# Designing a nanobody against GreB

The target is transcription elongation factor GreB from *Yersinia pestis*.

Target sequence: MAKSNYITREGWQALDRELHYLWREERPVVTQAVSEAAAMGDRSENAEYIYGKKRLREIDRRVRFLAKRLEVLKIVDPDPRQEGKVFFGAWVRVENEQEEQRIFRLVGPDEFDPAKKWISIDSPVARALIGKQVDDEVTVQTPNGEATYWILEIRYRPFDEDRPFNEDIDN

Starting nanobody, numbered sequentially: EVQLVESGGGLVQPGGSLRLSCAASGFFNEFSAFSWVRQAPGKGLEWVATIRLIDGSTDYVDSVKGRFTISRDNAKKSLYLQMNSLRAEDTAVYYCAKGIFLSPPGDFDYRGQGTLVTVSS

Predicted starting complex, target first:
């Protein structure tokens, strides 16, 4: 399936920082380490040389990807007109059939994070939630079977449970 | 989003000079690379020159080395191709193209509409 081009502003900035770090900071260090390992002669079997060359290839592949990806990604900032419905960037509080509450944040495929409960806009759960309102019921096929959720609350800023340190939540 | 608009084409005599311009809009940063490619009548696209914004490094096809110079003006988001000692075989539609700095020469993601250069007596 085609990957969405939507991303949050902080997600875009994180990818941009990664691109700059890889090219301006890490790559020069690894390049120097490879050069030093090569100068030791007869070093095609040298672990530092082999690891360094591999790391350079990985860096270059990631840099090419990021440079192209950042050009096509579209930053989606919160819009007050979206209040009351689930769209990109929403934090959604839901309840399942076991009356367990969960919070999902709908983000781009380049920034989702299962540990933070940030789900990709392309995921089955996110697709089912898009366009829905408080009190709506959604049923989703997941790898663990069918899941039913009821939407309890929709925001375009973190819930208190998910607010990281030093983030401004009043906007 | 990315838009490339070429200008500066025209009719010129062999041995003459011409300067092409390309106005770029949209995404424009140091990880970008810009190229000129051309299409002579009845032929395919030929890569001509590339400049990489990150360090200003350039590459040229052999047939134009010493005669053509690619340059940029980052403040104006503009690219240029100075063409000197023009020959009849340089007659083509010239396109400005954009990709990323690590792409091979002639590999690009966006292309403009082109500007016609005719070298004839």
């Amino acid at each position: 399936m085609a990957k969405s081009n939507y991303i949050t502003r902080e997600g875009w900035q994180a990818l941009d920082r990664e691109l700059h770090y890889l090219w301006r900071e890490e790559r020069p260090v690894v390049t120097q380490a490879v050069s030093e390992a090569a100068a030791m002669g007869d070093r095609s079997e040298n672990a530092e040389y082999i690891y360094g060359k591999k790391r350079l290839r990985e860096i270059d592949r990631r840099v090419r990807f990021l440079a192209k990806r950042l050009e096509v990604l579209k930053i989606v900032d919160p819009d007050p007109r979206q209040e009351g419905k689930v769209f990109f960037g929403a934090w959604v509080r839901v309840e399942n059939e076991q009356e367990e509450q969960r919070i999902f944040r709908l983000v781009g495929p380049d920034e989702f994070d299962p540990a933070k409960k940030w789900i990709s806009i392309d995921s089955p759960v996110a697709r089912a939630l898009i366009g829905k309102q408080v009190d709506d019921e959604v049923t989703v096929q997941t790898p663990n079977g069918e899941a039913t959720y009821w939407i309890l609350e929709i925001r375009y800023r973190p819930f208190d449970e998910d607010r990281p340190f030093n983030e401004d939540i009043d906007n | 989003e990315v838009q490339l608009v070429e200008s500066g084409g025209g009719l010129v005599q062999p041995g003459g000079s011409l300067r092409l311009s390309c106005a770029a809009s949209g995404f424009f940063n140091e990880f970008s690379a810009f190229s000129w490619v051309r299409q002579a009548p009845g032929k395919g696209l030929e890569w001509v020159a590339t400049i990489r914004l990150i360090d200003g490094s350039t590459d040229y096809v052999d047939s134009v080395k010493g005669r053509f110079t690619i340059s940029r003006d980052n403040a104006k988001k503009s690219l240029y191709l100075q063409m000197n000692s023009l020959r009849a075989e340089d007659t083509a539609v010239y396109y400005c193209a954009k990709g990323i700095f690590l792409s091979p020469p002639g590999d690009f993601d966006y292309r403009g509409q082109g500007t016609l250069v005719t070298v004839s007596s």

All structures and binding outcomes here are computed predictions, not measurements.

## Step 1: I54M, F101Y, Y110N

Does the I54M, F101Y, Y110N variant hold onto GreB as well as the starting design?

Result: No, it is predicted to hold far less well. Originally, binder I54 touches target W23, binder F101 meets target W23 and V63, and binder Y110 grazes target E71 and V72. The variant has no reliable placement, and no single edit can be blamed. The start remains the working design.

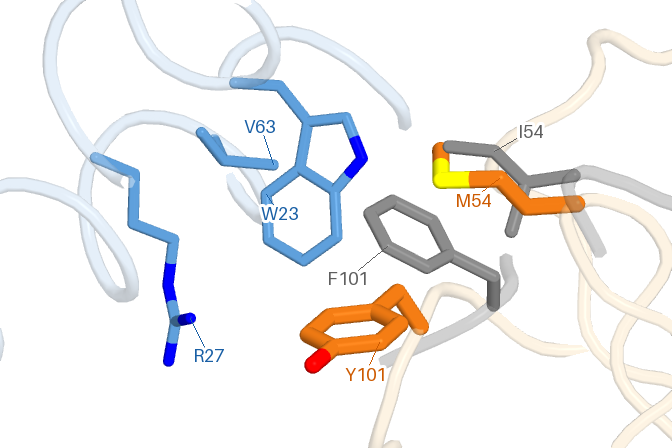
F101Y and I54M, with old side chains gray, new ones orange, and target W23, R27 and V63 blue. The close-ups each come from a single predicted structure, whose polar contacts are dashed; the text follows the consensus of the predictions, so the two can differ.

## Step 2: L102Q

Which binds more strongly, the L102Q variant or the working design?

Result: The working design, by a wide predicted margin. L102, in the binder's CDR3 loop, rests against target W23, V63 and R64. With glutamine no dependable complex emerges, suggesting that a polar amide suits this patch poorly.

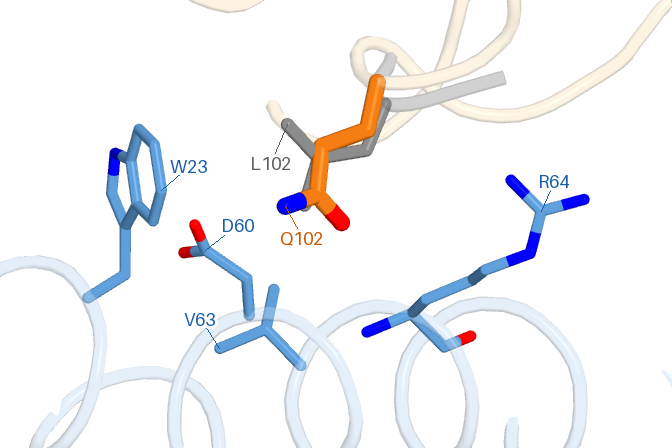
L102Q beside target W23, D60, V63 and R64.

## Step 3: E30I, I54A, I100P

Where does the E30I, I54A, I100P variant stand relative to the working design?

Result: Far behind in predicted binding, with no settled placement. The edits remove the charge that pairs with target R24, shorten the side chain touching target W23, and replace the one against target R64, A67 and K68. Any could contribute.

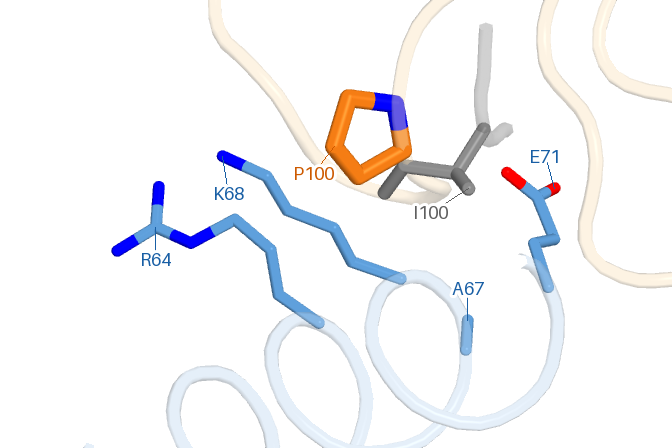
I100P beside target R64, A67, K68 and E71.

## Step 4: F27M

What is the binding outcome of F27M?

Result: A predicted improvement. At this CDR1 position, methionine keeps phenylalanine's contacts with target W12, L70 and E71 and adds a backbone hydrogen bond to E71. Binder V2 and Y110 also settle against that glutamate, perhaps because the flexible side chain permits a closer fit. F27M joins the working design.

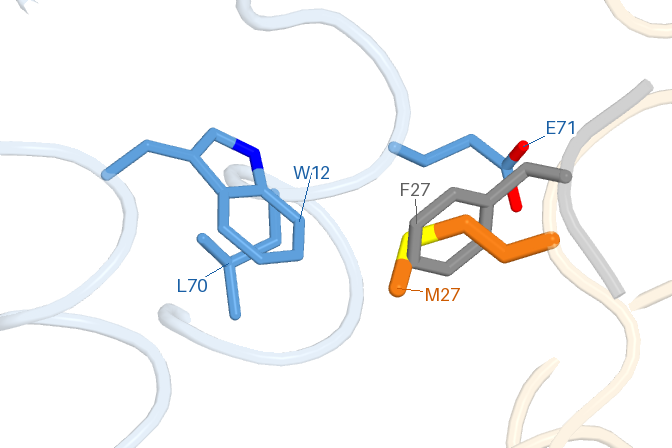
F27M beside target W12, L70 and E71.

## Step 5: M27F, E30I, I100L

Do M27F, E30I and I100L together raise affinity?

Result: No, predicted affinity falls sharply, and the binding position becomes uncertain. M27F undoes the previous gain, E30I removes the salt bridge to target R24, and I100L reshapes the side chain facing target R64, A67 and K68. Their shares of the loss are unknown.

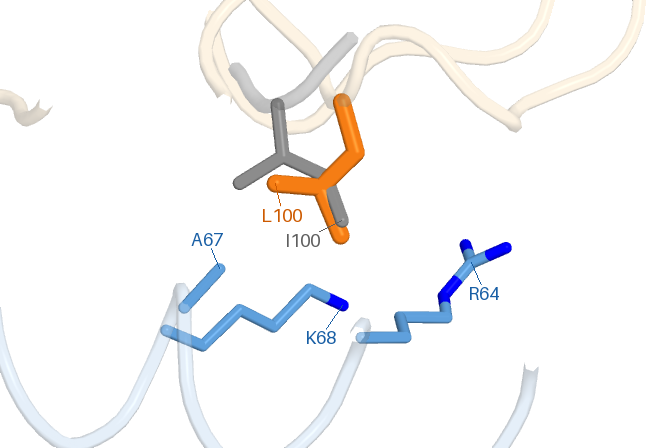
I100L beside target R64, A67 and K68.

## Step 6: M27V, K98V, L102E

True or false: combining M27V, K98V and L102E strengthens binding.

Result: False; modelled binding is far weaker, with no trustworthy complex. M27V shortens the side chain against target W12, L70 and E71, while K98V removes a salt bridge to target E71. L102E brings a charge to the nonpolar contact with target W23 and V63. Each is a plausible cost.

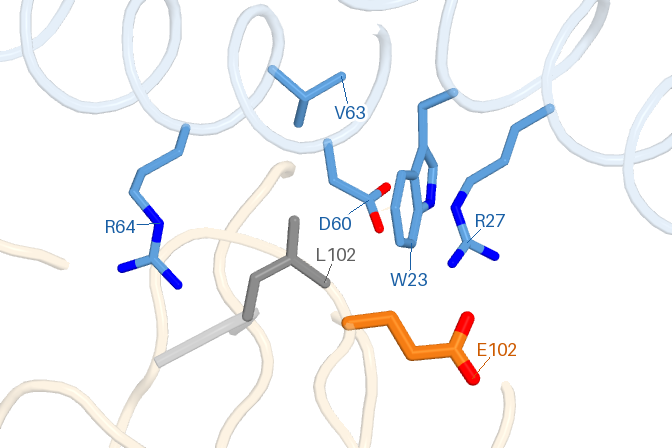
L102E beside target W23, R27, D60, V63 and R64.

## Step 7: F101V

Does the F101V variant still hold onto the target as well as before?

Result: No, its predicted hold is far weaker, and it cannot be placed reliably. The CDR3 phenylalanine lies against target W23 and V63, and valine is probably too small to stand in for that ring.

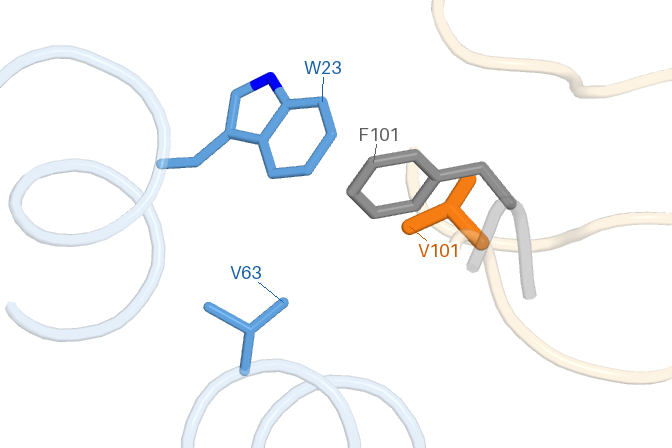
F101V beside target W23 and V63.

## Step 8: D109W

Rank D109W against the working design: which binds more strongly?

Result: The working design is predicted to be far stronger. Its CDR3 residue D109 touches target K68 and forms a salt bridge with it. The variant finds no convincing fit, possibly because of the lost charge, the added bulk or both.

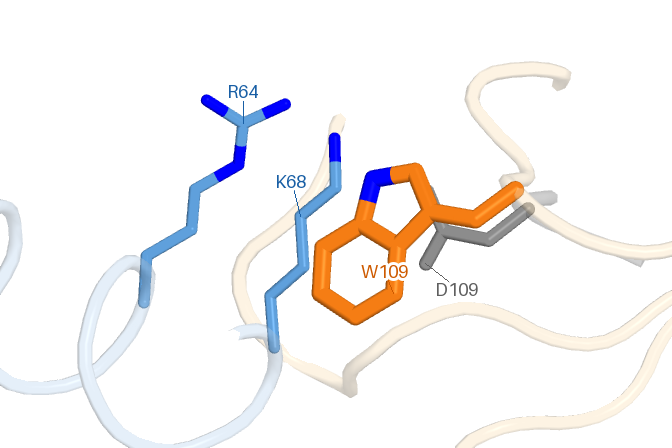
D109W beside target R64 and K68.

## Step 9: I54M

Where does the I54M variant stand relative to the working design?

Result: About level in predicted binding. Both side chains reach target W23 from CDR2, so this nonpolar contact seems to accept either shape. The loss in step 1 therefore probably involves the other edits. The working design keeps I54.

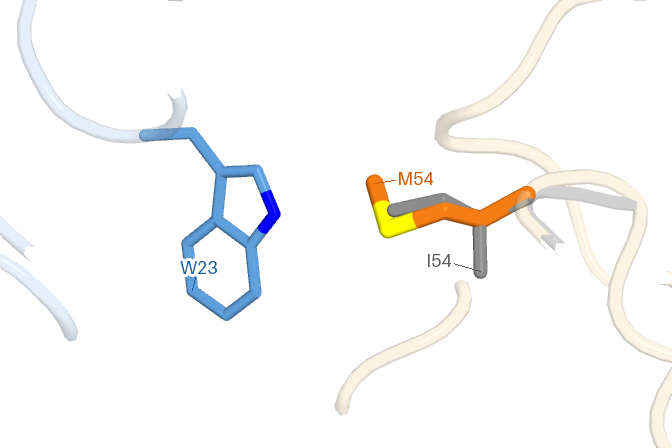
I54M beside target W23.

## Step 10: I100P

What does I100P alone do to binding?

Result: It causes a large predicted reduction, leaving no well-defined complex. Isoleucine sits against target R64, A67 and K68. Proline restricts the backbone and lacks an amide hydrogen, so it may distort CDR3. This edit could suffice to explain step 3.

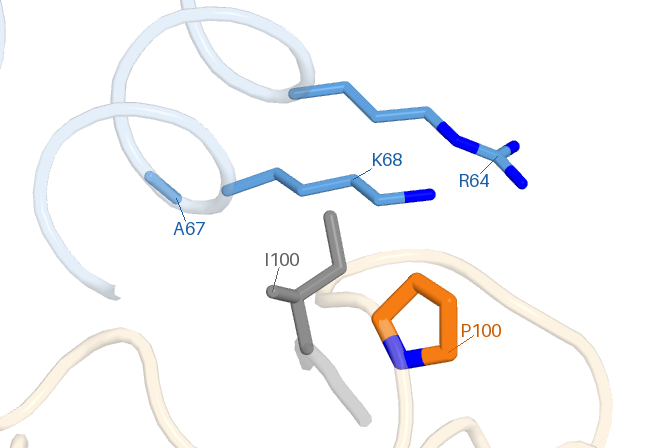
I100P beside target R64, A67 and K68.

## Step 11: L102H

Is L102H a gain-of-affinity edit?

Result: No, computed affinity drops steeply, and the binder's placement is unresolved. Histidine, like glutamine and glutamate, is more polar than leucine. The patch formed by target W23, V63 and R64 appears to prefer a hydrophobic partner.

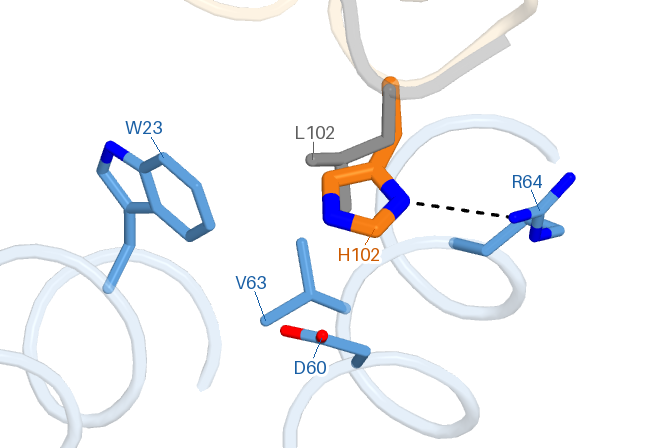
L102H beside target W23, D60, V63 and R64.

## Step 12: M27F, I100V, S103D

True or false: combining M27F, I100V and S103D strengthens binding.

Result: True, predicted binding improves. Binder S103 has no lasting contact, whereas D103 forms salt bridges with target R64 and K68. Binder D107 also gains one with target R64.

Other changes look less helpful. Binder V100 keeps target A67 and K68 but loses R64, and binder F27 loses target L70 and the backbone hydrogen bond. Target E71 loses its close contact with binder V2 and Y110 and now lies near the like charge of binder D109. The new salt bridges plausibly outweigh all this, though no edit is isolated. All three enter the working design.

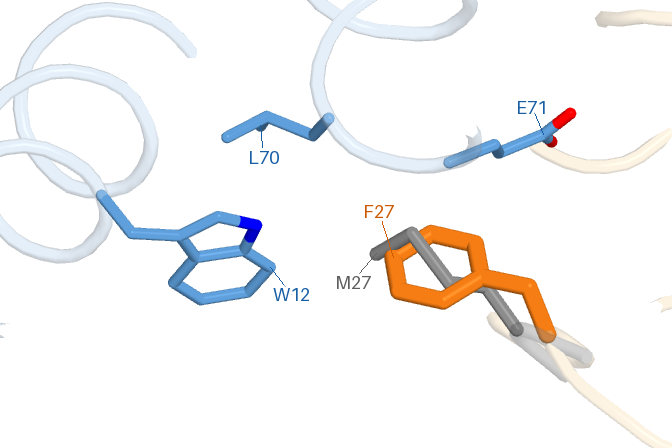
M27F beside target W12, L70 and E71.

## Step 13: V100D, D103Y, Y110K

Does the V100D, D103Y, Y110K variant hold on as well as the working design?

Result: No, it is expected to hold far less well, and no credible arrangement emerges. V100D puts a charge where valine meets target A67 and K68, and D103Y gives up the salt bridges to target R64 and K68. Y110K alters a marginal contact with target E71 and V72. The effects cannot be separated.

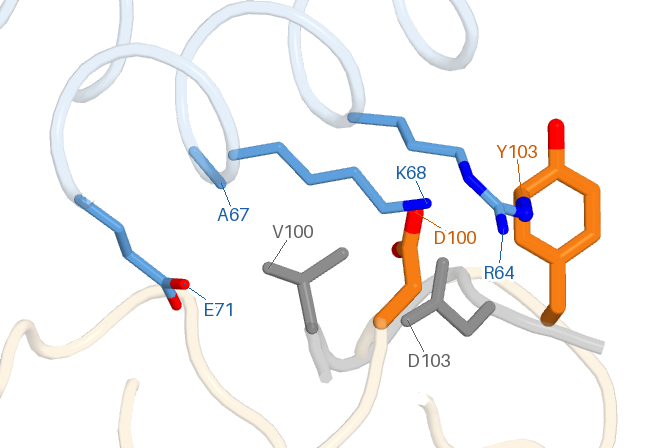
V100D and D103Y beside target R64, A67, K68 and E71.

## Step 14: F31W

Which binds more strongly, the F31W variant or the working design?

Result: The variant appears stronger in the prediction. In CDR1, tryptophan keeps phenylalanine's contacts with target L19, H20 and W23 and also reaches A67. The larger ring seems to span this helical surface better, even though binder F27 loses touch with target W12. F31W is carried forward.

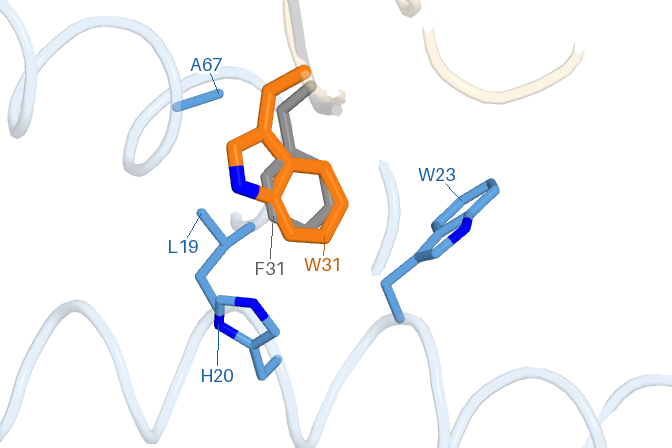
F31W beside target L19, H20, W23 and A67.

## Step 15: W31F, D103S, D107E

Where does the W31F, D103S, D107E variant stand against the working design?

Result: Far behind in modelled binding. Binder F31 no longer reaches target A67, binder S103 only brushes target R64 and K68, and binder E107 lacks aspartate's salt bridge to target R64. These losses together probably outweigh binder F27's renewed contact with target W12.

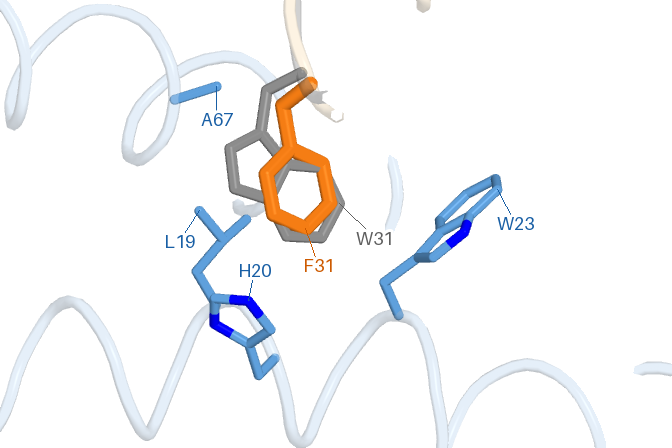
W31F beside target L19, H20, W23 and A67.

## Step 16: W31S

What is the binding outcome of W31S?

Result: A large predicted reduction. Serine loses target L19, H20 and W23 and scarcely reaches A67, while binder D109 no longer rests against target K68. New contacts from binder F27 to target L70 and binder Y110 to target E71 apparently cannot replace the large ring.

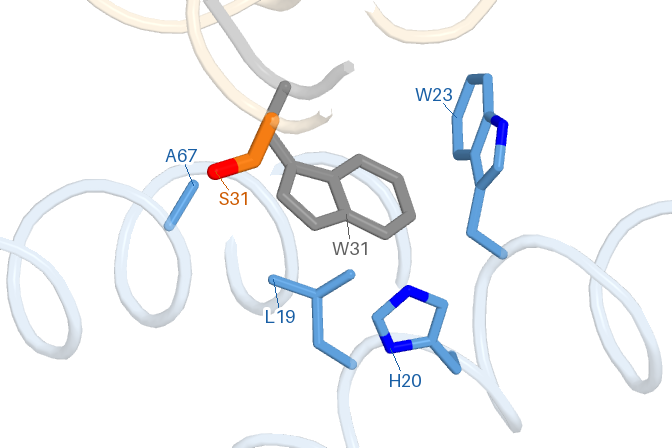
W31S beside target L19, H20, W23 and A67.

## Step 17: W31F, I54A, D103S

Do W31F, I54A and D103S together raise affinity?

Result: No, predicted affinity is far lower. Binder F31 keeps tryptophan's partners and adds target V63, and binder V2 and F27 gain contacts too. However, binder A54 lets go of target W23, and the salt bridges from binder positions 103 and 107 disappear. Binder F101 and L102 lose target V63 and R64 respectively, so a looser CDR3 may contribute to the decline.

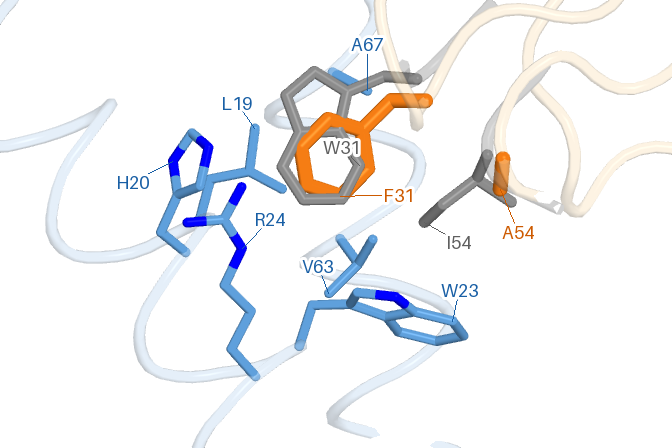
W31F and I54A beside target L19, H20, W23, R24, V63 and A67.

## Step 18: W31F, R52S, D103S

True or false: combining W31F, R52S and D103S strengthens binding.

Result: False; computed binding is far weaker, with no reliable placement. The edits shrink the ring against target L19, H20, W23 and A67 and remove a charge paired with target R64 and K68. Binder R52 in CDR2 has no persistent partner on GreB, so contacts do not explain any part it plays.

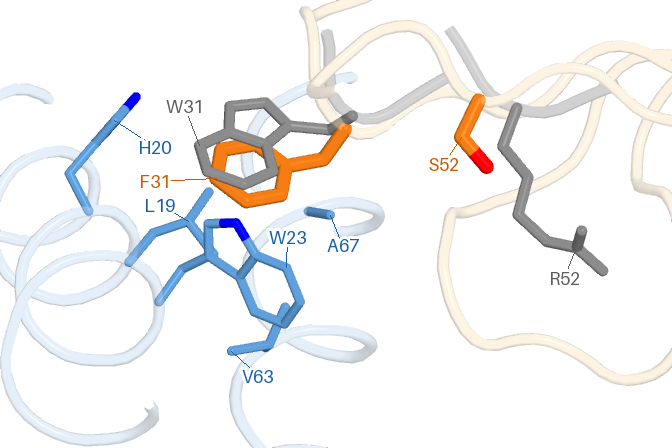
W31F and R52S beside target L19, H20, W23, V63 and A67.

## The resulting design

The best design is that of step 14. It differs from the start by F31W, I100V and S103D and is predicted to bind far better, with a confidently modelled interface.

Final sequence: EVQLVESGGGLVQPGGSLRLSCAASGFFNEWSAFSWVRQAPGKGLEWVATIRLIDGSTDYVDSVKGRFTISRDNAKKSLYLQMNSLRAEDTAVYYCAKGVFLDPPGDFDYRGQGTLVTVSS

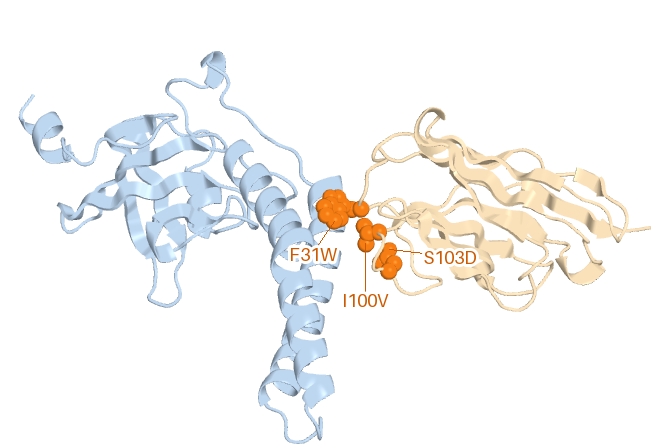
The whole final complex, with the target pale blue, the binder pale orange and side chains that differ from the start as orange spheres.

## What does GreB want from a binder?

The predictions favor a hydrophobic cluster around target W23: tryptophan at binder position 31, phenylalanine at 101, leucine at 102, and isoleucine or methionine at 54. Valine or isoleucine at binder position 100 suits the surface around target A67. Methionine at binder position 27 helps when introduced alone, but is untested in the final design.

Around this cluster, they favor complementary charges. Binder D103, D107 and D109 engage the basic pair of target R64 and K68. Binder E30 pairs with target R24, and binder K98 with target E71. Of these binder residues, only D109 is tested alone.

They disfavor polar residues at binder position 102, small side chains at 31 or 101, proline at 100, and a bulky neutral replacement for D109.